# Variants of an antibody Fv designed against SdhE

The starting design was an antibody Fv set against a mostly helical face of the FAD assembly factor SdhE from Fusobacteriales. All structures and binding outcomes here are computational estimates, and none was measured.

Target: MKGWIEEYAILRKFIEKYCEEQDKNRLIEILNMKDRFLFKYFVNEFSKLKILNKMTEEELKEYKEKIMIYI

Starting design: VH: QVQLVQSGAEVKKPGSSVKVSCKASGYTFTSLYLSWVRQAPGQGLEYLGIILAGDGEKNYNEKFKGRVTITADKSTSTAYMELSSLRSEDTAVYYCARLRFFTFKGSKEKDVWGQGTMVTVSS VL: DVVMTQSPLSLPVTLGQPASISCRSSQSVRRGEYLTLLYWFQQRPGQSPRRLIYEVSNRDSGVPDRFSGSGSGTDFTLKISRVEAEDVGVYYCMQGNVRPVTFGQGTKLEIK

Predicted complex (target, then binder):
């Protein structure tokens, strides 16, 4: 199994770009656990955030193609 | 709202198995993770394991030494916990629950617990 | 396994008075600088447990503000500023940092 190296990088990028500072650090620590159960939970909850409305069309396409496949 | 409804009480003999169901509604089942927790009479809570309902990936408390099996059926939105080689000390209320390990600040989502299933092991 | 030790195990309290429950872990439940996976649950008589506090100090939706959580490292506290009759029950701390998930023994809160 290859793990989620690309997916983590994509999520970290969007966390850093769009989340508020107090959430950024905490959410990055959650991703750094590399926990399979927390990853899928995280994707489900992160995909519900209004920050997705701030994404460009290109960013949202990447997010849908690479990340939303896990929900 | 999310709701977890468990199967009814069971009386079992030592050495047998029990399978408790937990039907989820009001939620996208494949994005659900469900934990199983038990509580012996007059005792505290003991964690059994967790399943990710979408892909069936599981993690068990090793204290049960392979006696516990947790599964999910996507077509019926139902999770199951089976405990084999039952002993009198397995007498307990068994809960399924969505235990949240972290919460986005400002979220109104809560933990959800089933009503519990009493399993009595007696000869 | 991480052992979660609560004290007291029995806590009689006069209505309207404060209550404090201690929880100590046998090893750190801190994941990093910003994340500590420590939770508090309430179980009222005859009911399923419910979560009160997540990540040390954050109240779940619908939990009264008389409940507060604090602590760090291995030492954590749940406080009730003014106990009400509906607060009777058993309180559990739980850690999610190290598998398996483990609970404290419980603290039975009673009105005296």
């Amino acid at each position: 199994m290859k793990g989620w190296i690309e997916e983590y990088a994509i999520l970290r990028k969007f966390i850093e770009k769009y989340c508020e500072e107090q959430d950024k650090n905490r959410l990055i620590e959650i991703l750094n656990m590399k926990d399979r159960f927390l990853f899928k939970y995280f994707v489900n909850e992160f995909s519900k955030l209004k920050i997705l409305n701030k994404m460009t069309e290109e960013e949202l396409k990447e997010y849908k193609e690479k990340i939303m496949i896990y929900i | 709202q999310v709701q977890l409804v468990q199967s009814g009480a069971e009386v079992k003999k030592p050495g047998s198995s029990v399978k408790v169901s937990c039907k989820a509604s009001g939620y996208t089942f494949t994005s659900l993770y469900l934990s199983w927790v038990r509580q012996a009479p007059g005792q505290g809570l003991e964690y059994l394991g967790i399943i990710l309902a979408g892909d069936g990936e599981k993690n068990y408390n090793e204290k049960f030494k392979g006696r516990v099996t947790i599964t999910a059926d996507k077509s019926t939105s139902t999770a199951y916990m089976e405990l084999s080689s039952l002993r009198s000390e397995d007498t307990a209320v068994y809960y399924c629950a969505r235990l949240r390990f972290f919460t986005f600040k400002g979220s109104k989502e809560k933990d959800v617990w089933g009503q519990g299933t009493m399993v009595t092991v007696s000869s | 396994d991480v052992v979660m030790t609560q004290s007291p195990l029995s806590l009689p309290v006069t209505l309207g008075q404060p209550a404090s429950i201690s929880c100590r872990s046998s090893q750190s439940v801190r994941r990093g600088e910003y994340l500590t996976l420590l939770y508090w649950f309430q179980q009222r008589p005859g009911q399923s447990p419910r979560r009160l506090i997540y990540e040390v100090s954050n109240r779940d939706s619908g939990v009264p503000d008389r409940f507060s959580g604090s602590g760090s490292g291995t030492d954590f506290t749940l406080k009730i500023s003014r106990v009400e009759a509906e607060d009777v029950g058993v309180y559990y701390c739980m850690q999610g940092n190290v598998r398996p998930v483990t609970f404290g023994q419980g603290t039975k809160l009673e009105i005296k």

Numbering runs sequentially along each chain. Binder residues are labelled VH or VL, and unlabelled residues belong to the target.

In CDR-H3, VH Phe102 and VH Phe104 covered a hydrophobic patch that included Leu27, Ile30, Phe42 and Leu49. CDR-H2 rested on Phe37, and CDR-L1 lay along Glu29. Salt bridges reached Arg26, Asp35, Arg36, Lys40, Glu45 and Lys48. This design served as the first lead.

Trial 1. VH p.Leu52Trp enlarged a CDR-H2 residue lying against Phe37 and Lys40. The predicted effect was neutral, and the current lead stayed. Tryptophan exchanged Phe37 for Asn44 and Ile71 while VH Tyr33 picked up Phe37, apparently an even trade.

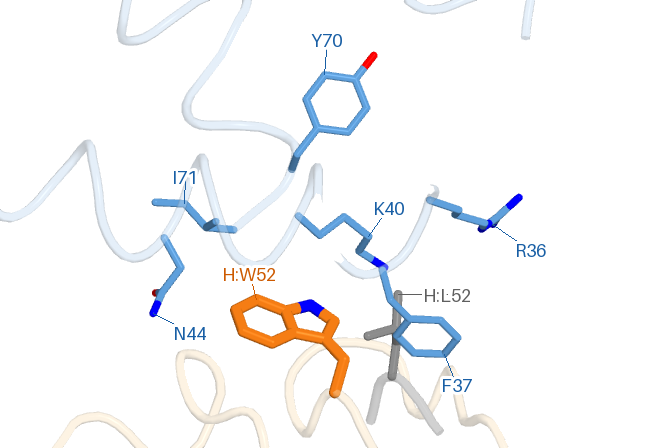
VH p.Leu52Trp is shown with the old side chain gray, the new one orange, and target residues including Phe37, Lys40, Asn44 and Ile71 blue. In every panel, a dashed line is a polar contact in that particular model; the text follows the consensus of the predictions, so the two can differ.

Trial 2. VH p.Ser31Asp changed a CDR-H1 residue grazing Asn44, and VL p.Tyr34Phe removed the hydroxyl from a ring against Asn25, Arg26 and Glu29. The prediction hardly moved, and neither was kept. Aspartate reached Lys48, while phenylalanine preserved the tyrosine's contacts, suggesting that the hydroxyl contributed little.

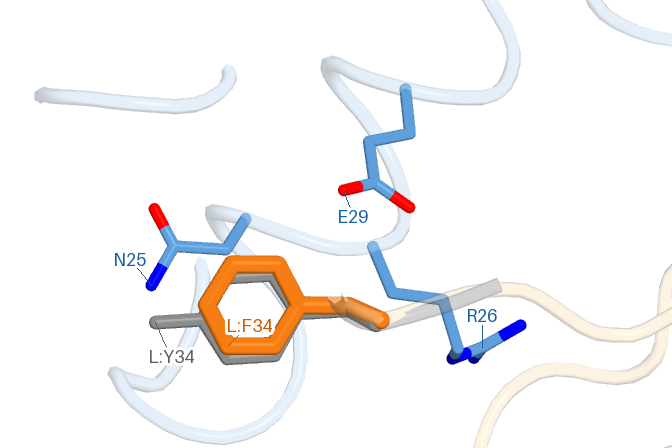
VL p.Tyr34Phe appears beside Asn25, Arg26 and Glu29.

Trial 3. VH p.Phe102Ile and VH p.Phe104Ser replaced both rings on the hydrophobic patch, while VL p.Leu37Ser altered a residue brushing Met33. The set had a strongly negative predicted effect and was dropped. No reliable pose emerged. Loss of buried nonpolar surface is a plausible cause, although no single mutation can be blamed.

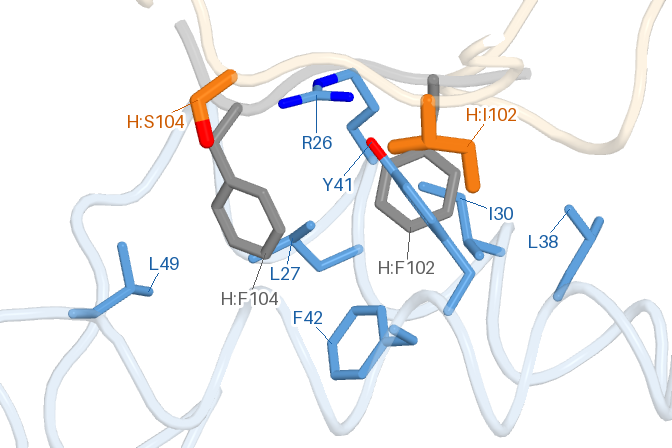
VH p.Phe102Ile and VH p.Phe104Ser are overlaid on the earlier pose, near Leu27, Ile30, Phe42 and Leu49.

Trial 4. VH p.Phe104Leu shrank the side chain touching Leu27, Phe42, Glu45, Phe46 and Leu49, and VL p.Gly32Leu added bulk where glycine skimmed Glu29. The predicted effect was negative, leaving the current lead in place. The variant could not be placed confidently, so contacts offer no explanation.

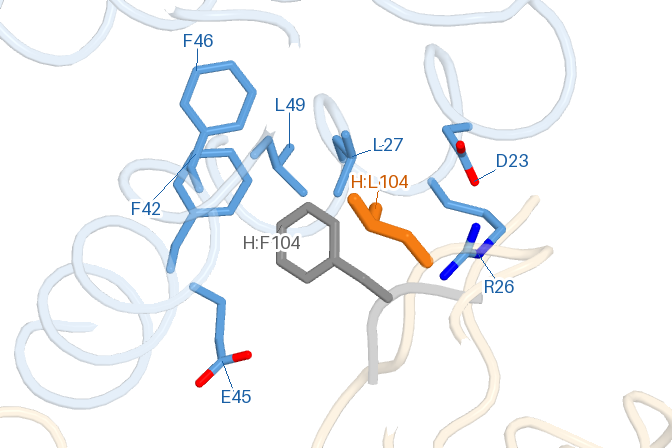
VH p.Phe104Leu is drawn with Leu27, Phe42, Phe46 and Leu49.

Trial 5. VH p.Tyr33Lys put a flexible, charged side chain in place of the CDR-H1 ring resting on Tyr41. It was rejected, with a large negative predicted effect. The pose was uncertain, but this lone mutation suggests that the aromatic surface around Tyr41 suits a ring far better than a charge.

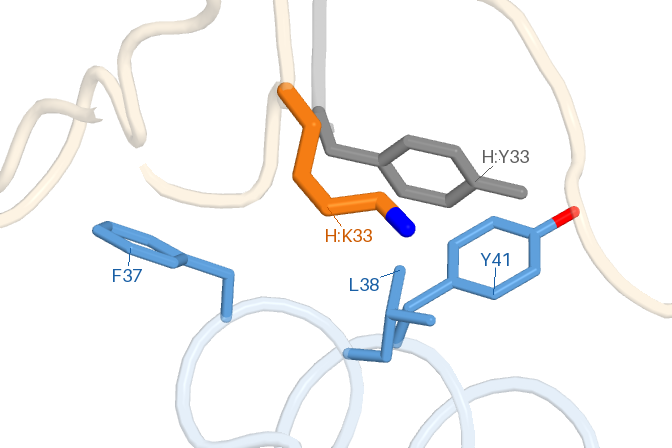
VH p.Tyr33Lys is shown near Phe37, Leu38 and Tyr41.

Trial 6. VH p.Phe104Leu, on the hydrophobic patch, was combined with VL p.Tyr34His, against Asn25, Arg26 and Glu29, and VL p.Pro100Ser, at a CDR-L3 position without stable target contact. The predicted effect was strongly positive, and this variant became the current lead. Leucine touched Asp23, Leu27 and Leu49, histidine added a hydrogen bond to Glu29, and serine stayed off the target. VL Val98 gained Phe37, Leu38 and Tyr41, and VH Glu109 no longer sat near the like-charged Glu45. Removing proline may have let CDR-L3 settle closer, but the mutations were not separated, and the same leucine had fared differently in trial 4.

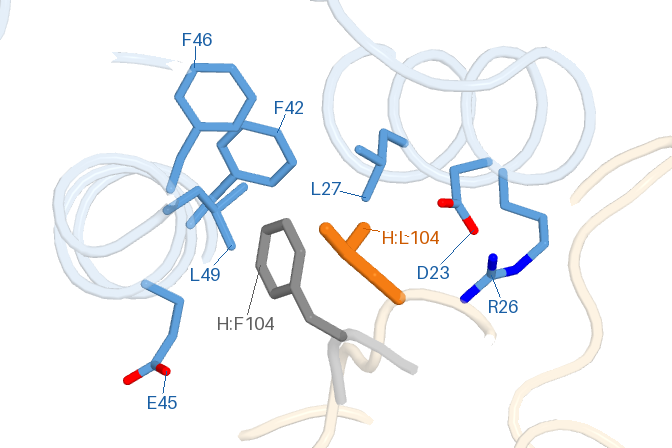
VH p.Phe104Leu appears among Asp23, Leu27, Phe42 and Leu49.

Trial 7. VH p.Asp55Gly removed an acid paired with Lys40, VL p.Arg31Lys changed a residue lying on Met33, and VL p.Gly32Glu placed an acid where glycine grazed Glu29. Together they had a negative predicted effect and were discarded. Glycine and lysine made no lasting contacts, while glutamate met Glu29. The lost salt bridge, lost packing and adjacent acids could each have contributed.

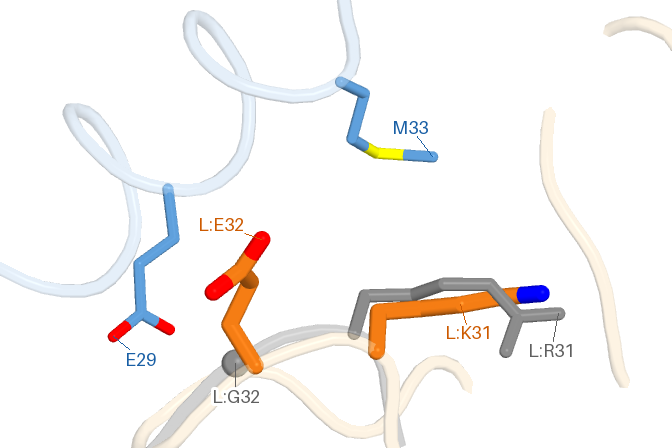
VL p.Gly32Glu and VL p.Arg31Lys are drawn with Glu29 and Met33.

Trial 8. VH p.Lys58Ala trimmed a residue brushing Phe37, VH p.Arg100Leu removed a salt-bridge partner of Glu45, and VL p.Arg31Pro changed the residue on Met33. The predicted effect was neutral, so none was retained. Alanine still brushed Phe37, leucine grazed Tyr41 and proline kept Met33. VL His34 lost its side-chain hydrogen bond to Glu29 but gained Arg26. The salt bridge was perhaps dispensable, or its loss was offset.

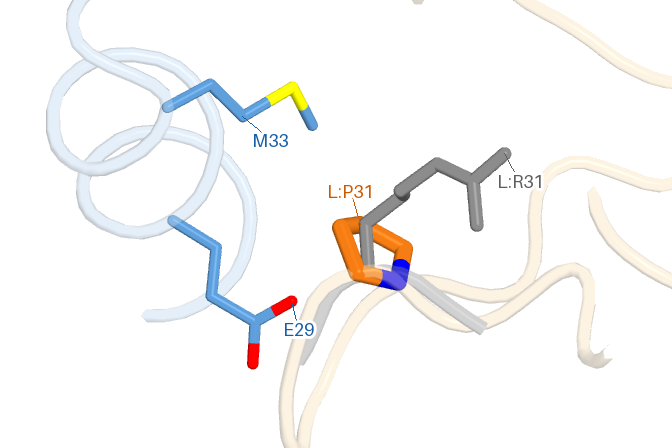
VL p.Arg31Pro is shown beside Glu29 and Met33.

Trial 9. VH p.Phe102Met replaced the ring then lying on Ile30 and Tyr41, and VH p.Thr103Tyr enlarged a residue whose backbone bonded to Arg26. The current lead stayed, as the predicted effect was negative. Tyrosine kept the backbone bond, methionine shifted to Leu27, Phe42, Glu45 and Phe46, and VH Ser31 lost a backbone bond to Asn44. A flexible chain may anchor the loop less well than a ring, though the tyrosine could also be responsible.

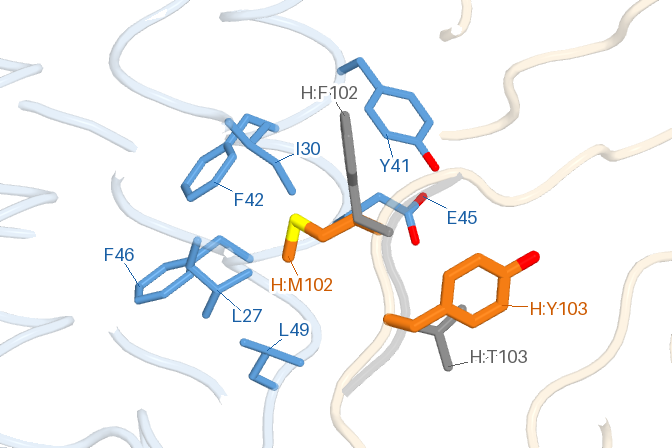
VH p.Phe102Met and VH p.Thr103Tyr appear with Leu27, Ile30, Tyr41 and Phe42.

Trial 10. VH p.Asn59Val made a CDR-H2 contact with Phe37 nonpolar, and VH p.Arg100Leu again removed the arginine paired with Glu45. A positive predicted effect made this the current lead. Valine lay on Phe37 and leucine grazed Tyr41, although CDR-L3 lost some packing and VH Glu109 approached Glu45 again. Since the leucine had appeared in a neutral variant, valine's better match to an aromatic surface is the likelier, unproven, explanation.

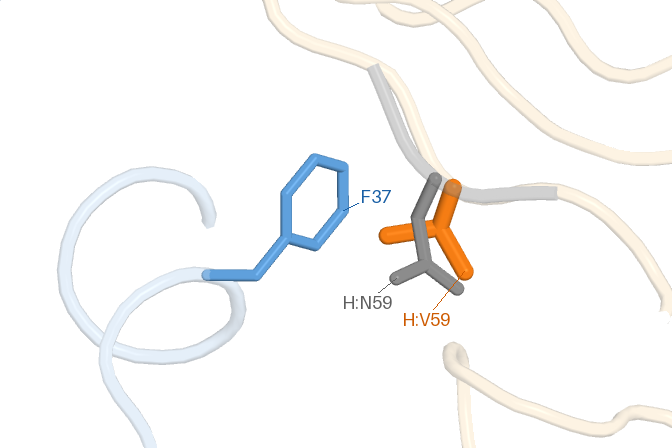
VH p.Asn59Val is shown against Phe37.

Trial 11. VH p.Leu52Ala shortened a side chain that by now only skimmed Lys40. The predicted effect was positive, and the mutation joined the current lead. Alanine made no persistent contact, so contacts do not explain the gain. Bulk here may carry a cost, which tryptophan's added contacts could have repaid in trial 1.

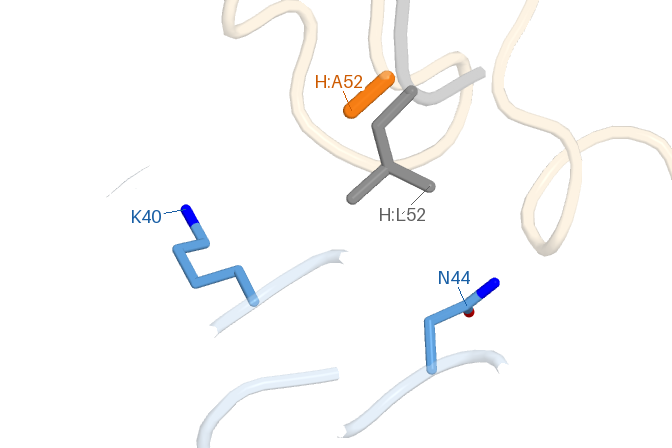
VH p.Leu52Ala is drawn near Lys40 and Asn44.

Trial 12. VH p.Ser31Leu changed a residue whose backbone bonded to Asn44 and Lys48, and VH p.Asp55Glu lengthened the acid paired with Lys40. Little change was predicted, and neither was adopted. Leucine kept only the Asn44 bond and glutamate preserved the salt bridge, probably because the flexible Lys40 can reach either acid.

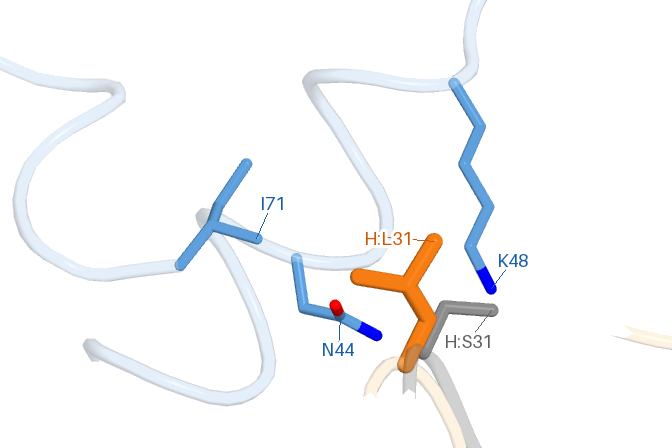
VH p.Ser31Leu appears with Asn44, Lys48 and Ile71.

Trial 13. VH p.Glu57Asp shortened a CDR-H2 acid contacting Phe37 and Lys40, and VH p.Leu104His changed the residue against Asp23, Leu27 and Leu49. The pair was set aside with a negative predicted effect. Aspartate kept both partners, whereas histidine retained only Leu49, and VH Ser31 and VH Phe102 lost contact with Lys48 and Glu45, respectively. A polar ring probably suits this leucine-lined patch poorly.

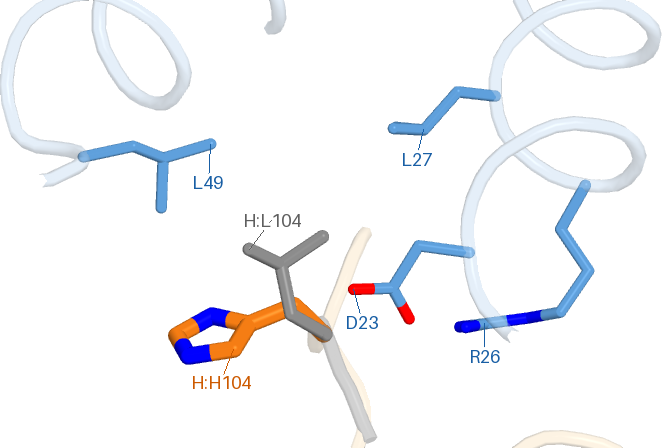
VH p.Leu104His is shown among Asp23, Arg26, Leu27 and Leu49.

Trial 14. VH p.Arg98His replaced a CDR-H3 arginine paired with Glu45 and close to Lys48, and VL p.Glu55Lys reversed the CDR-L2 charge paired with Arg26. The predicted effect was strongly negative, and the current lead stood. Both salt bridges vanished, histidine lost steady contact, and lysine faced the like-charged Arg26. VL Glu33 also neared Glu29. Replacing attraction with repulsion likely drove the decline.

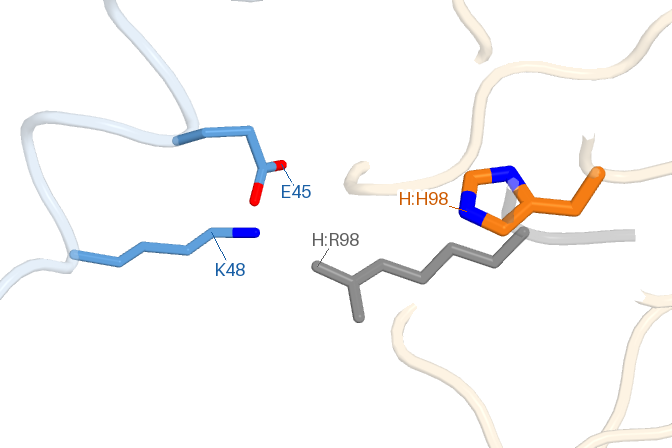
VH p.Arg98His is drawn with Glu45 and Lys48.

Trial 15. VH p.Asp55Trp replaced an acid paired with Lys40, and VL p.His34Asn changed a residue touching Asn25 and hydrogen-bonded to Glu29. With a neutral predicted effect, neither was carried forward. Asparagine preserved the Glu29 bonds and added Arg26. Tryptophan lay against Tyr70 and Ile71 and bonded to the Tyr70 backbone, possibly compensating for the lost salt bridge.

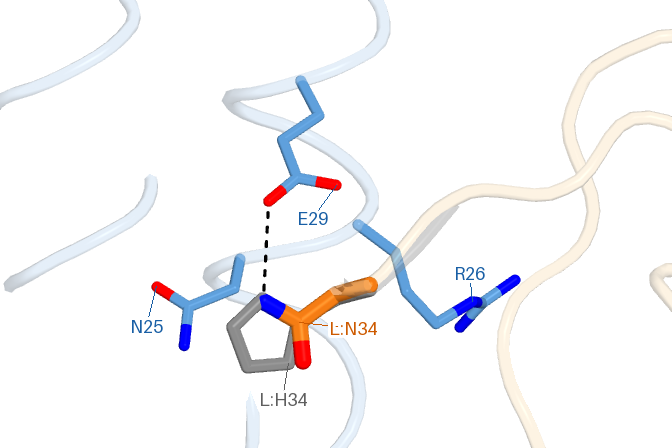
VL p.His34Asn appears beside Asn25, Arg26 and Glu29.

The best design overall came from trial 11, with a strongly positive predicted effect relative to the start. It carried p.Leu52Ala, p.Asn59Val, p.Arg100Leu and p.Phe104Leu in VH, and p.Tyr34His and p.Pro100Ser in VL, and its interface was modelled confidently.

Final design: VH: QVQLVQSGAEVKKPGSSVKVSCKASGYTFTSLYLSWVRQAPGQGLEYLGIIAAGDGEKVYNEKFKGRVTITADKSTSTAYMELSSLRSEDTAVYYCARLLFFTLKGSKEKDVWGQGTMVTVSS VL: DVVMTQSPLSLPVTLGQPASISCRSSQSVRRGEHLTLLYWFQQRPGQSPRRLIYEVSNRDSGVPDRFSGSGSGTDFTLKISRVEAEDVGVYYCMQGNVRSVTFGQGTKLEIK

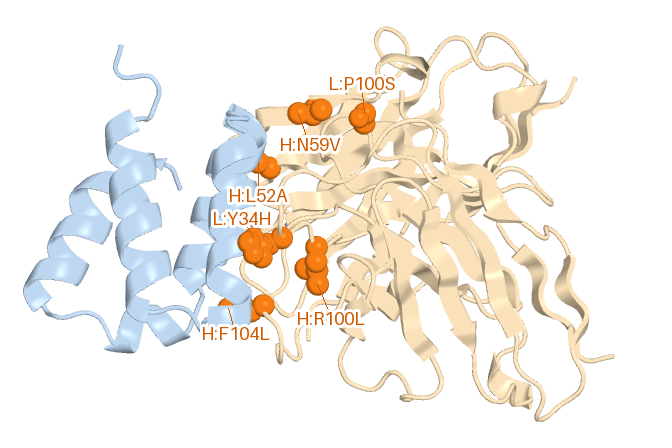
The final complex is shown with the target pale blue, the binder pale orange and side chains differing from the start as orange spheres.

Against this target, the predictions favor a nonpolar core: aromatic rings at VH 33, against Phe37 and Tyr41, and at VH 102, against Leu27, Ile30 and Phe42, supported by leucine at VH 104 and valine at VH 59. Around it they favor a small residue at VH 52, a hydrogen-bond donor at VL 34 for Glu29, and complementary charges, with VH Arg98 facing Glu45, VL Glu55 facing Arg26 and a CDR-H2 acid facing Lys40. They disfavor lysine at VH 33, polar residues at VH 104, loss of the VH 102 ring and a positive charge beside Arg26. Only VH 33 and VH 52 were varied alone, so the other preferences are inferred from combined mutations.